# A helical minibinder against Sulfurospirillum TsaE

The chosen site on TsaE, a tRNA threonylcarbamoyladenosine biosynthesis protein from Sulfurospirillum, posed a mixed chemical problem. Leucine, methionine and phenylalanine side chains lay among acidic, basic and amide groups, so a binder had to cover greasy surface without stranding the polar atoms beside it. Every structure and outcome here came from computational prediction, and none was tested in the laboratory.

Target sequence: MKEKIFEAGLNELEDICKFLLEILKTEGIVLLEGDLAAGKTTLVKAFARYLHLDVSKVSSPTFSIMNEYEDKIRHYDIYQKGINGFLQSGLLETLGEKDRYYFIEWADEEFETMLKNMGFDYVKVVIETKEKKRIYKVNVDAYTQSR

Starting binder, 74 residues: PPLKPGETPEERAKAEALDVLRELRAALMRVYLKPYFAKKDTADGGERARLEARLDRVTAIMQAIKSMEKELAQ

Co-folded model of the target and the binder:
Amino acid sequence: MKEKIFEAGLNELEDICKFLLEILKTEGIVLLEGDLAAGKTTLVKAFARYLHLDVSKVSSPTFSIMNEYEDKIRHYDIYQKGINGFLQSGLLETLGEKDRYYFIEWADEEFETMLKNMGFDYVKVVIETKEKKRIYKVNVDAYTQSR
Amino acid sequence: PPLKPGETPEERAKAEALDVLRELRAALMRVYLKPYFAKKDTADGGERARLEARLDRVTAIMQAIKSMEKELAQ
Repeated sequence: MKEKIFEAGLNELEDICKFLLEILKTEGIVLLEGDLAAGKTTLVKAFARYLHLDVSKVSSPTFSIMNEYEDKIRHYDIYQKGINGFLQSGLLETLGEKDRYYFIEWADEEFETMLKNMGFDYVKVVIETKEKKRIYKVNVDAYTQSR
Repeated sequence: PPLKPGETPEERAKAEALDVLRELRAALMRVYLKPYFAKKDTADGGERARLEARLDRVTAIMQAIKSMEKELAQ
């Protein structure tokens, strides 16, 4: 079991972004878990900035369900409609393209199970608030599979 | 199309085989969706069990394809 824990303020996310890139390399899925205002979208923005992308358009895709930044990052928010809305919107077909990073906010256990069944690897980041800092628990169990 | 600089024909063939495997697994994802929703909608335990078995078989095939992708990529 591999989990790496980072304690960081909202402007101190470079180490987390570096670690994500070391695991993902050129492509991959990141599930973002945490309460409202936990910093999920802020991490997406930090990752885009770390890749030197224009971050001015990075925001939660609450109504669009998916935003895309410079053909490099696809960013999903399934809070309102859940896995059923995601699937009924045809968004499953937008996952798994090469050379892109996928950040999915509000994925639940059913969504994770579906990704595993379909053969997707993914990293899960759980964000918790503790006093004036946030704790990022980066779990890579579903990305590195045992044989 | 011509090989990329530094690419061998063997590397091109491997990349093309990986693309085919990814496309096959993606097609099976669509095959998965119909029984997935049917299982959620049914109140009949016999139908649910049949749909679960169908989903398990599609899952096993997608997992086998993913295993082939991993072996080929090594």

The binder met the target with two helices. Helix 1 ran from the target's E27 and K98, across L87, L92 and M118, to N84 and E110, while helix 2 followed the target from K116 to D121. Each variant was made from, and compared with, the best design up to that point, called the reference.

## The charged edge and the central surface

The first variant changed D to L at position 19, where the helix 1 aspartate had formed a salt bridge with the target's K98. It ranked far lower and was set aside. The leucine found no stable partner, which suggested that this edge called for a negative charge to meet the lysine.

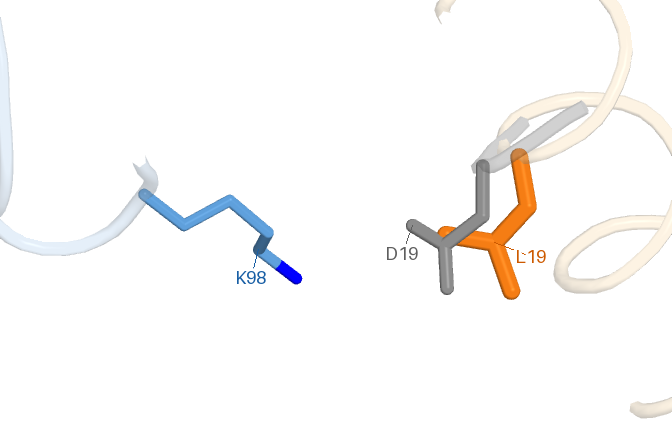
D to L at position 19 beside the target's K98, with the old side chain gray, the new one orange and target residues blue. Here and below, any dashes link polar atoms that lie close in one sampled model; the text counts only contacts that most of the models share.

On helix 2, Q to P at position 63 replaced a glutamine that hydrogen-bonded to the backbone of the target's K116 and N117. The change was predicted to be very harmful, and the model could no longer place the binder reliably. Proline cannot donate a hydrogen bond and tends to break helices, and either property could have been responsible.

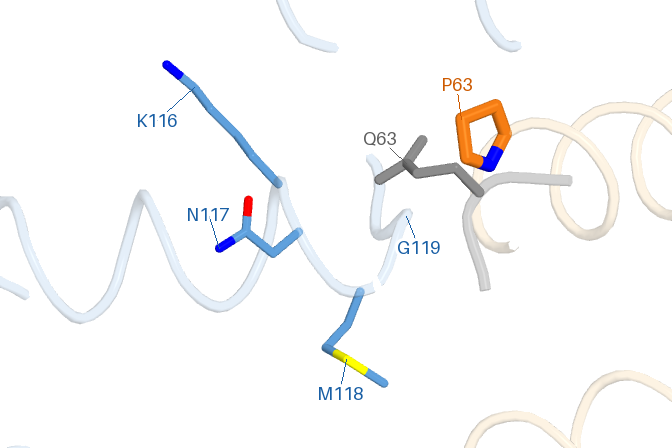
Q to P at position 63, with the target's K116, N117, M118 and G119.

One variant combined L to Y at position 33, F to L at position 37 and S to V at position 67. The binder's L33 had rested on the target's L87 and L92, and F37 on N84, L87 and Q88, while S67 had no lasting contact. The combination underperformed badly in silico, with no dependable binding mode. Reshaping the surface over the target's L87 may have spoiled the fit, but no single change could be blamed.

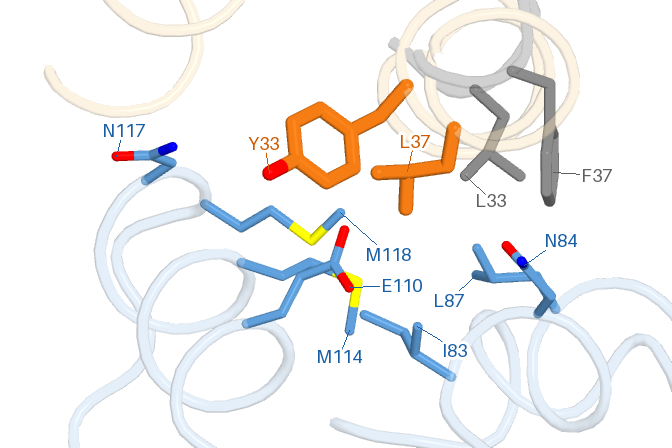
L to Y at position 33 and F to L at position 37, near the target's N84, L87 and M118.

## Around the target's G119 and E27

K to S at position 66 shortened a helix 2 side chain that had lain against the target's G119. This variant ranked higher and became the reference. The serine kept that contact and added a hydrogen bond to the G119 backbone, although the binder's F37 lost its contact with the target's Q88. Glycine leaves its backbone accessible, and a short hydroxyl side chain was probably better placed to use it than a long, flexible lysine.

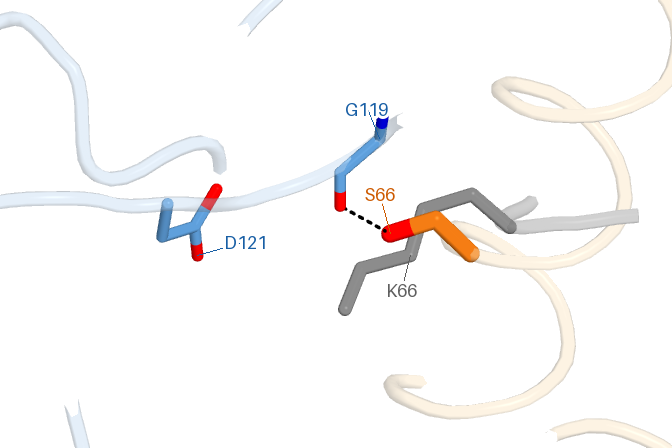
K to S at position 66, with the target's G119 and D121.

Next came R to W at position 22. The arginine had paired with the target's E27, hydrogen-bonded to the G96 backbone and leaned on K98. The change was expected to hurt severely, and the binder's placement became uncertain. A rigid, neutral indole presumably could not replace the charge, reach and multiple donors of arginine.

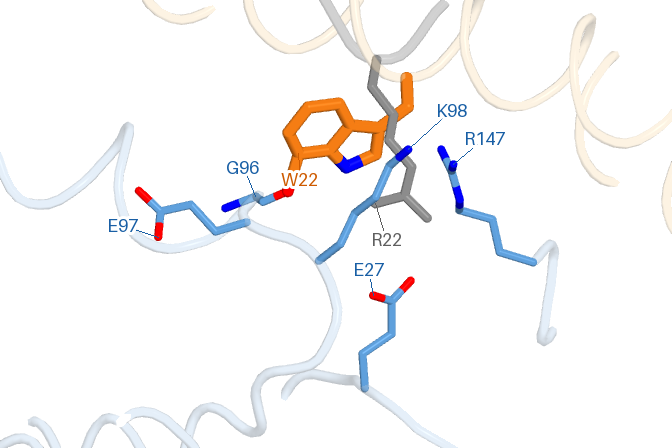
R to W at position 22, with the target's E27, G96, E97, K98 and R147.

A to K at position 73 altered a residue at the end of helix 2 that had no regular contact with the target. It ranked lower, so the alanine stayed. The lysine did form a salt bridge with the target's E27, and the binder's R25 gained contact with the target's F120. These gains did not explain the decline, though they showed that an added salt bridge need not improve a design.

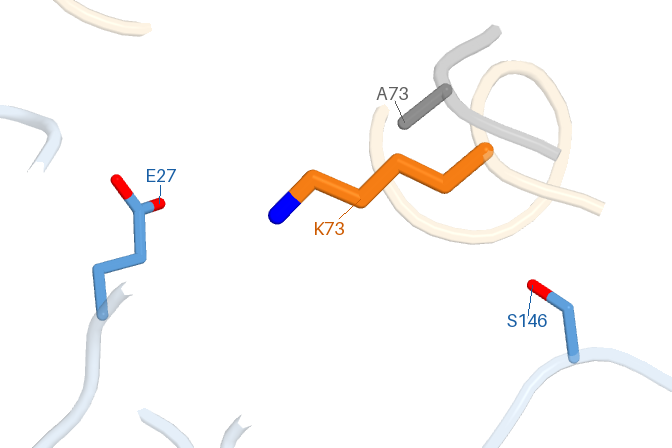
A to K at position 73, with the target's E27 and S146.

## Along the face of helix 1

The binder's M29 had nestled among the target's L92, M118 and F120 before the change of M to I at position 29. The substitution was predicted to be highly damaging and left no trustworthy model of the complex. Hydrophobicity alone did not seem sufficient: isoleucine branches close to the backbone and probably lacked the reach and flexibility of methionine.

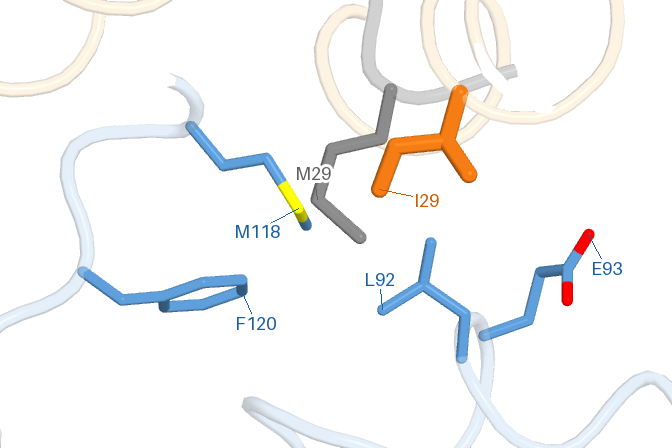
M to I at position 29, with the target's L92, E93, M118 and F120.

Another variant joined F to L at position 37, K to R at position 40 and S to H at position 66. In the reference, F37 touched the target's L87, K40 hydrogen-bonded to N84 and paired with E110, and S66 bonded to the G119 backbone. The variant ranked far lower, and its docking was unresolved. Lost aromatic surface or extra bulk at the polar positions could have been the cause; their effects could not be separated.

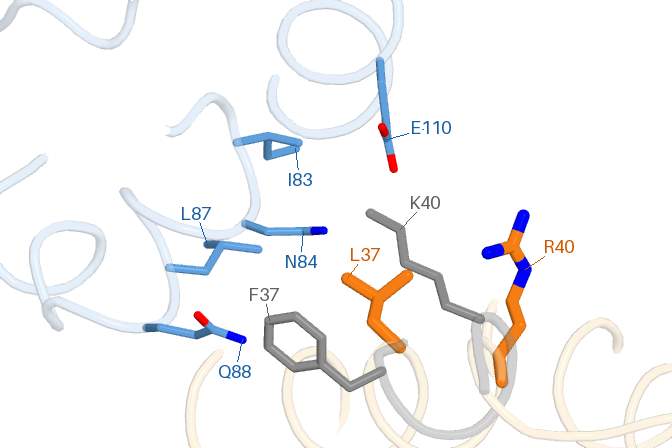
F to L at position 37 and K to R at position 40, overlaid on the reference's pose near the target's N84, L87, Q88 and E110.

R to T at position 30 removed an arginine that both lay along the target's E93 and formed a salt bridge with it. The change was predicted to be strongly harmful, with no convincing arrangement of the two chains. Threonine was likely too short to reach the glutamate and had no charge to offer it.

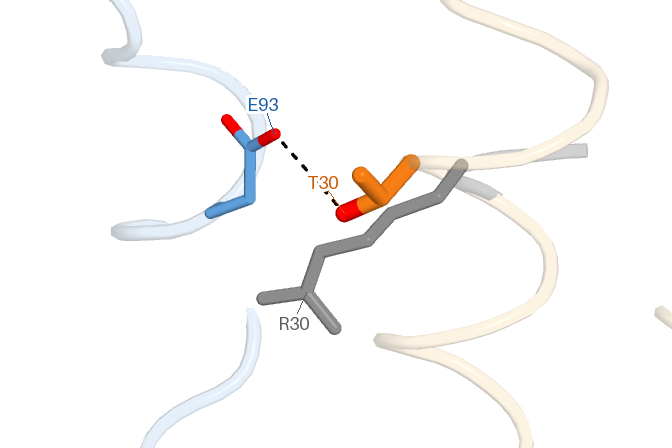
R to T at position 30, opposite the target's E93.

## Helix 2 and the surface around the target's N117

E to A at position 71 trimmed a glutamate that only grazed the target's R147. It was predicted to be harmless, ranking about level with the reference, and was not carried forward. The alanine made no persistent contact, so the glancing charge interaction had apparently contributed little.

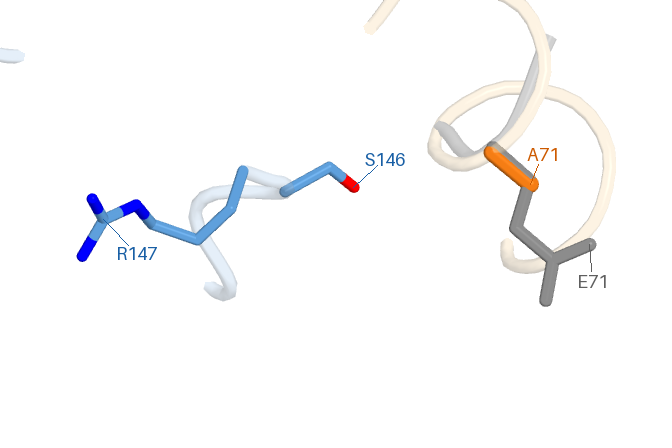
E to A at position 71, with the target's S146 and R147.

T to S at position 59 took a methyl group from a residue that sat against the target's N117. This variant outperformed the reference in silico and replaced it. The serine stayed against N117 and now hydrogen-bonded to its backbone, while the binder's Q63 lost its bond to the backbone of the target's K116. Without the methyl, the hydroxyl may have been freer to turn toward the main chain.

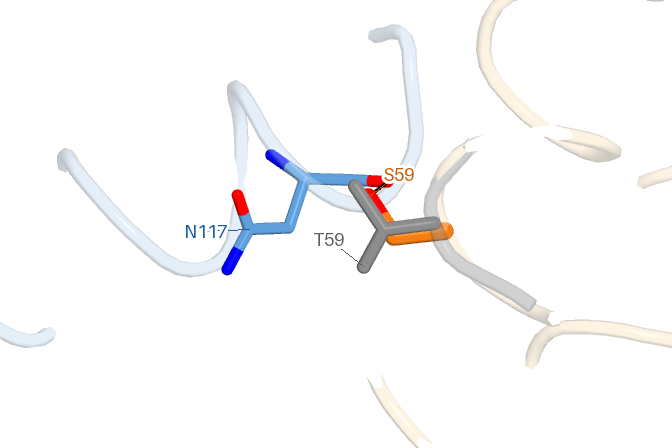
T to S at position 59, beside the target's N117.

D to I at position 19, M to V at position 29 and Y to R at position 32 were then made together. D19 had paired with the target's K98, M29 had contacted L92, M118 and F120, and Y32 had hydrogen-bonded to N117 while covering M118. The set was expected to hurt greatly and gave no credible complex. The changes at 19 and 29 resembled the earlier unfavorable single changes there, so the arginine's own effect remained unknown.

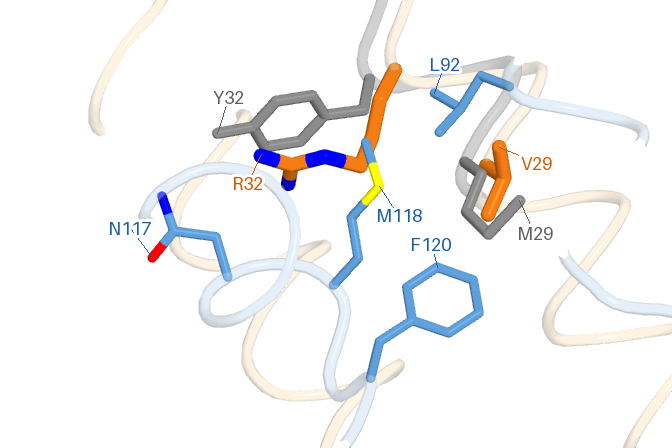
M to V at position 29 and Y to R at position 32, with the target's L92, N117, M118 and F120.

A further variant carried R to Y at position 25, S to L at position 59 and S to T at position 66. The original side chains had hydrogen-bonded to the target's backbone at M118, N117 and G119, respectively. It ranked far below the reference, and the binder had no well-defined position. Disrupting this run of backbone bonds was a plausible cause, although no change was tested alone.

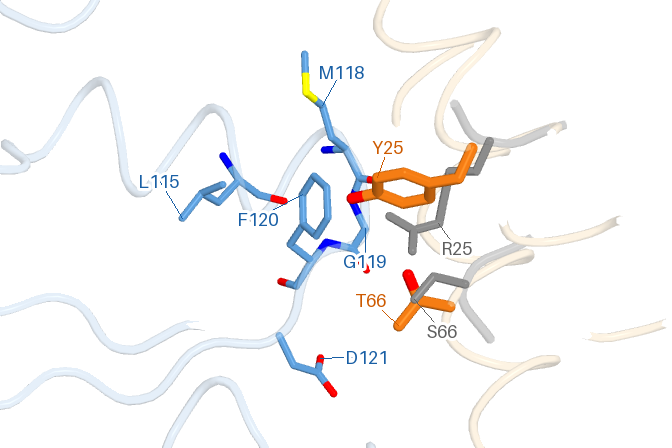
R to Y at position 25 and S to T at position 66, overlaid on the reference's pose near the target's M118, G119, F120 and D121.

## The hydrophobic patch and its rim

L to R at position 33 put a charge where leucine had covered the target's L87 and L92. It was predicted to be severely damaging. The arginine retained only L87, and its neighbors shifted. The binder's M29 traded the target's M118 for E93, Y32 lost its bond to N117 and touched L92, F37 reached Q88, and K40 lost its bond to N84. A long, charged group on this nonpolar patch probably forced the surrounding interface to rearrange.

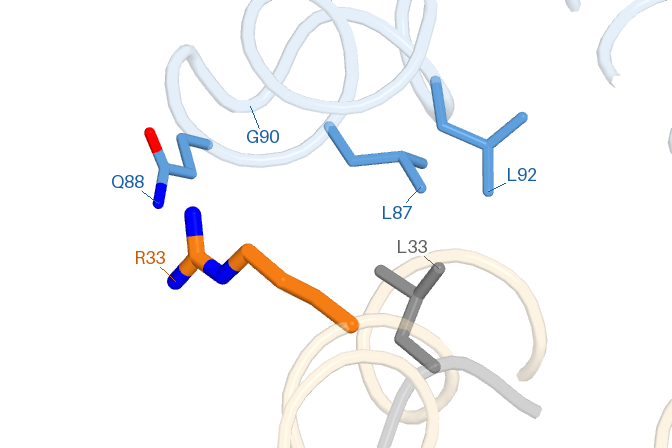
L to R at position 33, with the target's L87, Q88, G90 and L92.

L to R at position 18, A to K at position 26 and Q to N at position 63 arrived in one variant. Neither L18 nor A26 had held a consistent contact, and Q63 by then only brushed the target's K116, N117 and G119. The combination was predicted to be advantageous and became the reference. The binder's K26 formed a salt bridge with the target's E97, N63 hydrogen-bonded to the K116 and N117 backbone, and Y32 settled against N117, while R18 remained unengaged. The new charge pair and the shorter amide were both plausible contributors, but neither could be credited individually.

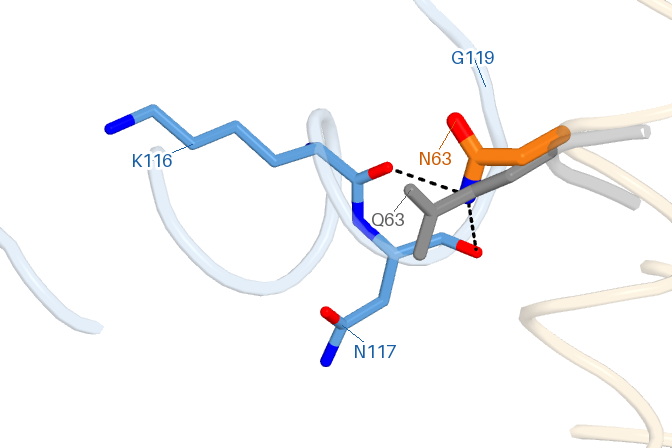
Q to N at position 63, with the target's K116, N117 and G119.

Y to R at position 32 was also tried with L to M at position 33 and S to G at position 59. Y32 had bonded to the target's N117 and lain over N117 and M118, L33 had covered L87 and L92, and S59 had bonded to the N117 backbone. The variant underperformed by a wide margin in silico, and its orientation on the target was doubtful. Losing both the aromatic ring and the serine hydroxyl near N117 may have mattered, but the individual effects were not resolved.

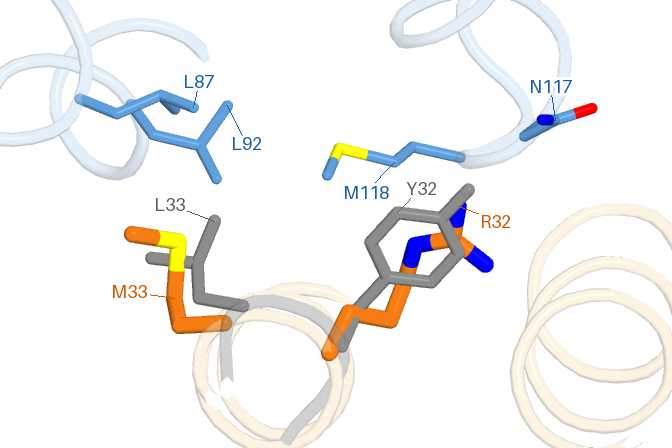
Y to R at position 32 and L to M at position 33, with the target's L87, L92, N117 and M118.

M to T at position 62 replaced a helix 2 methionine that pressed against the target's M118. It ranked much lower. The threonine still touched M118 and added a hydrogen bond to the N117 backbone, and the binder's R25, L33 and F37 gained contacts with the target's F120, M118 and M114, respectively. However, the binder's M29 left the target's F120, and Y32 lost its hold on N117. The shorter side chain probably filled the space beside M118 poorly, letting the center of the interface shift.

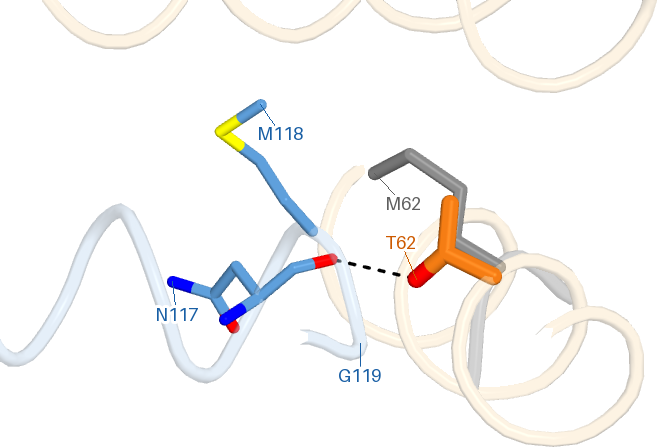
M to T at position 62, with the target's N117, M118 and G119.

## What TsaE asks of a binder

The best design carried K to S at position 66, T to S at position 59, L to R at position 18, A to K at position 26 and Q to N at position 63. It ranked far higher than the starting binder, and its interface was predicted with confidence.

Final sequence: PPLKPGETPEERAKAEARDVLRELRKALMRVYLKPYFAKKDTADGGERARLEARLDRVSAIMNAISSMEKELAQ

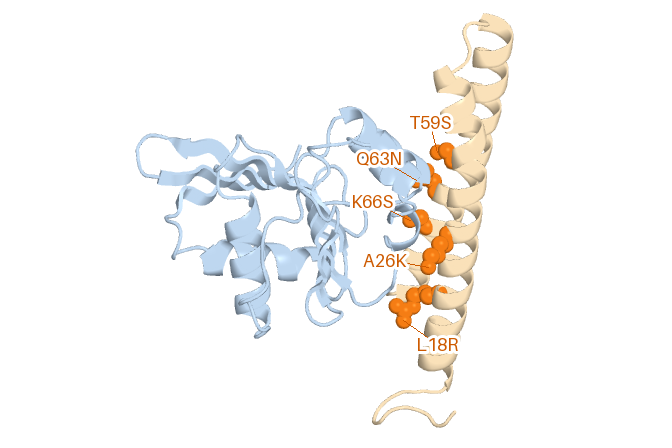
The final complex, with the target pale blue, the binder pale orange and the side chains that differ from the start shown as orange spheres.

The predictions favored a nonpolar center, with binder methionines at 29 and 62 against the target's M118 and leucine at 33 over L87 and L92. The binder's Y32, Y36 and F37 extended this surface, though none was changed alone.

Around that center, they favored complementary charges: the binder's D19 against the target's K98, R22 against E27 and R30 against E93. With less direct evidence, K26 met the target's E97, K40 met E110 and K70 met D121. Along the target's backbone from K116 to G119, the preference was for short polar side chains on helix 2, namely serines at 59 and 66 and, less certainly, asparagine at 63, supported by R25 from helix 1.

The predictions argued against short, branched replacements for either methionine, a positive charge at 33, proline at 63 and neutralizing 19, 22 or 30. They also gave no reason to pursue contacts for their own sake, since lysine at 73 and threonine at 62 each gained a polar interaction and still ranked lower.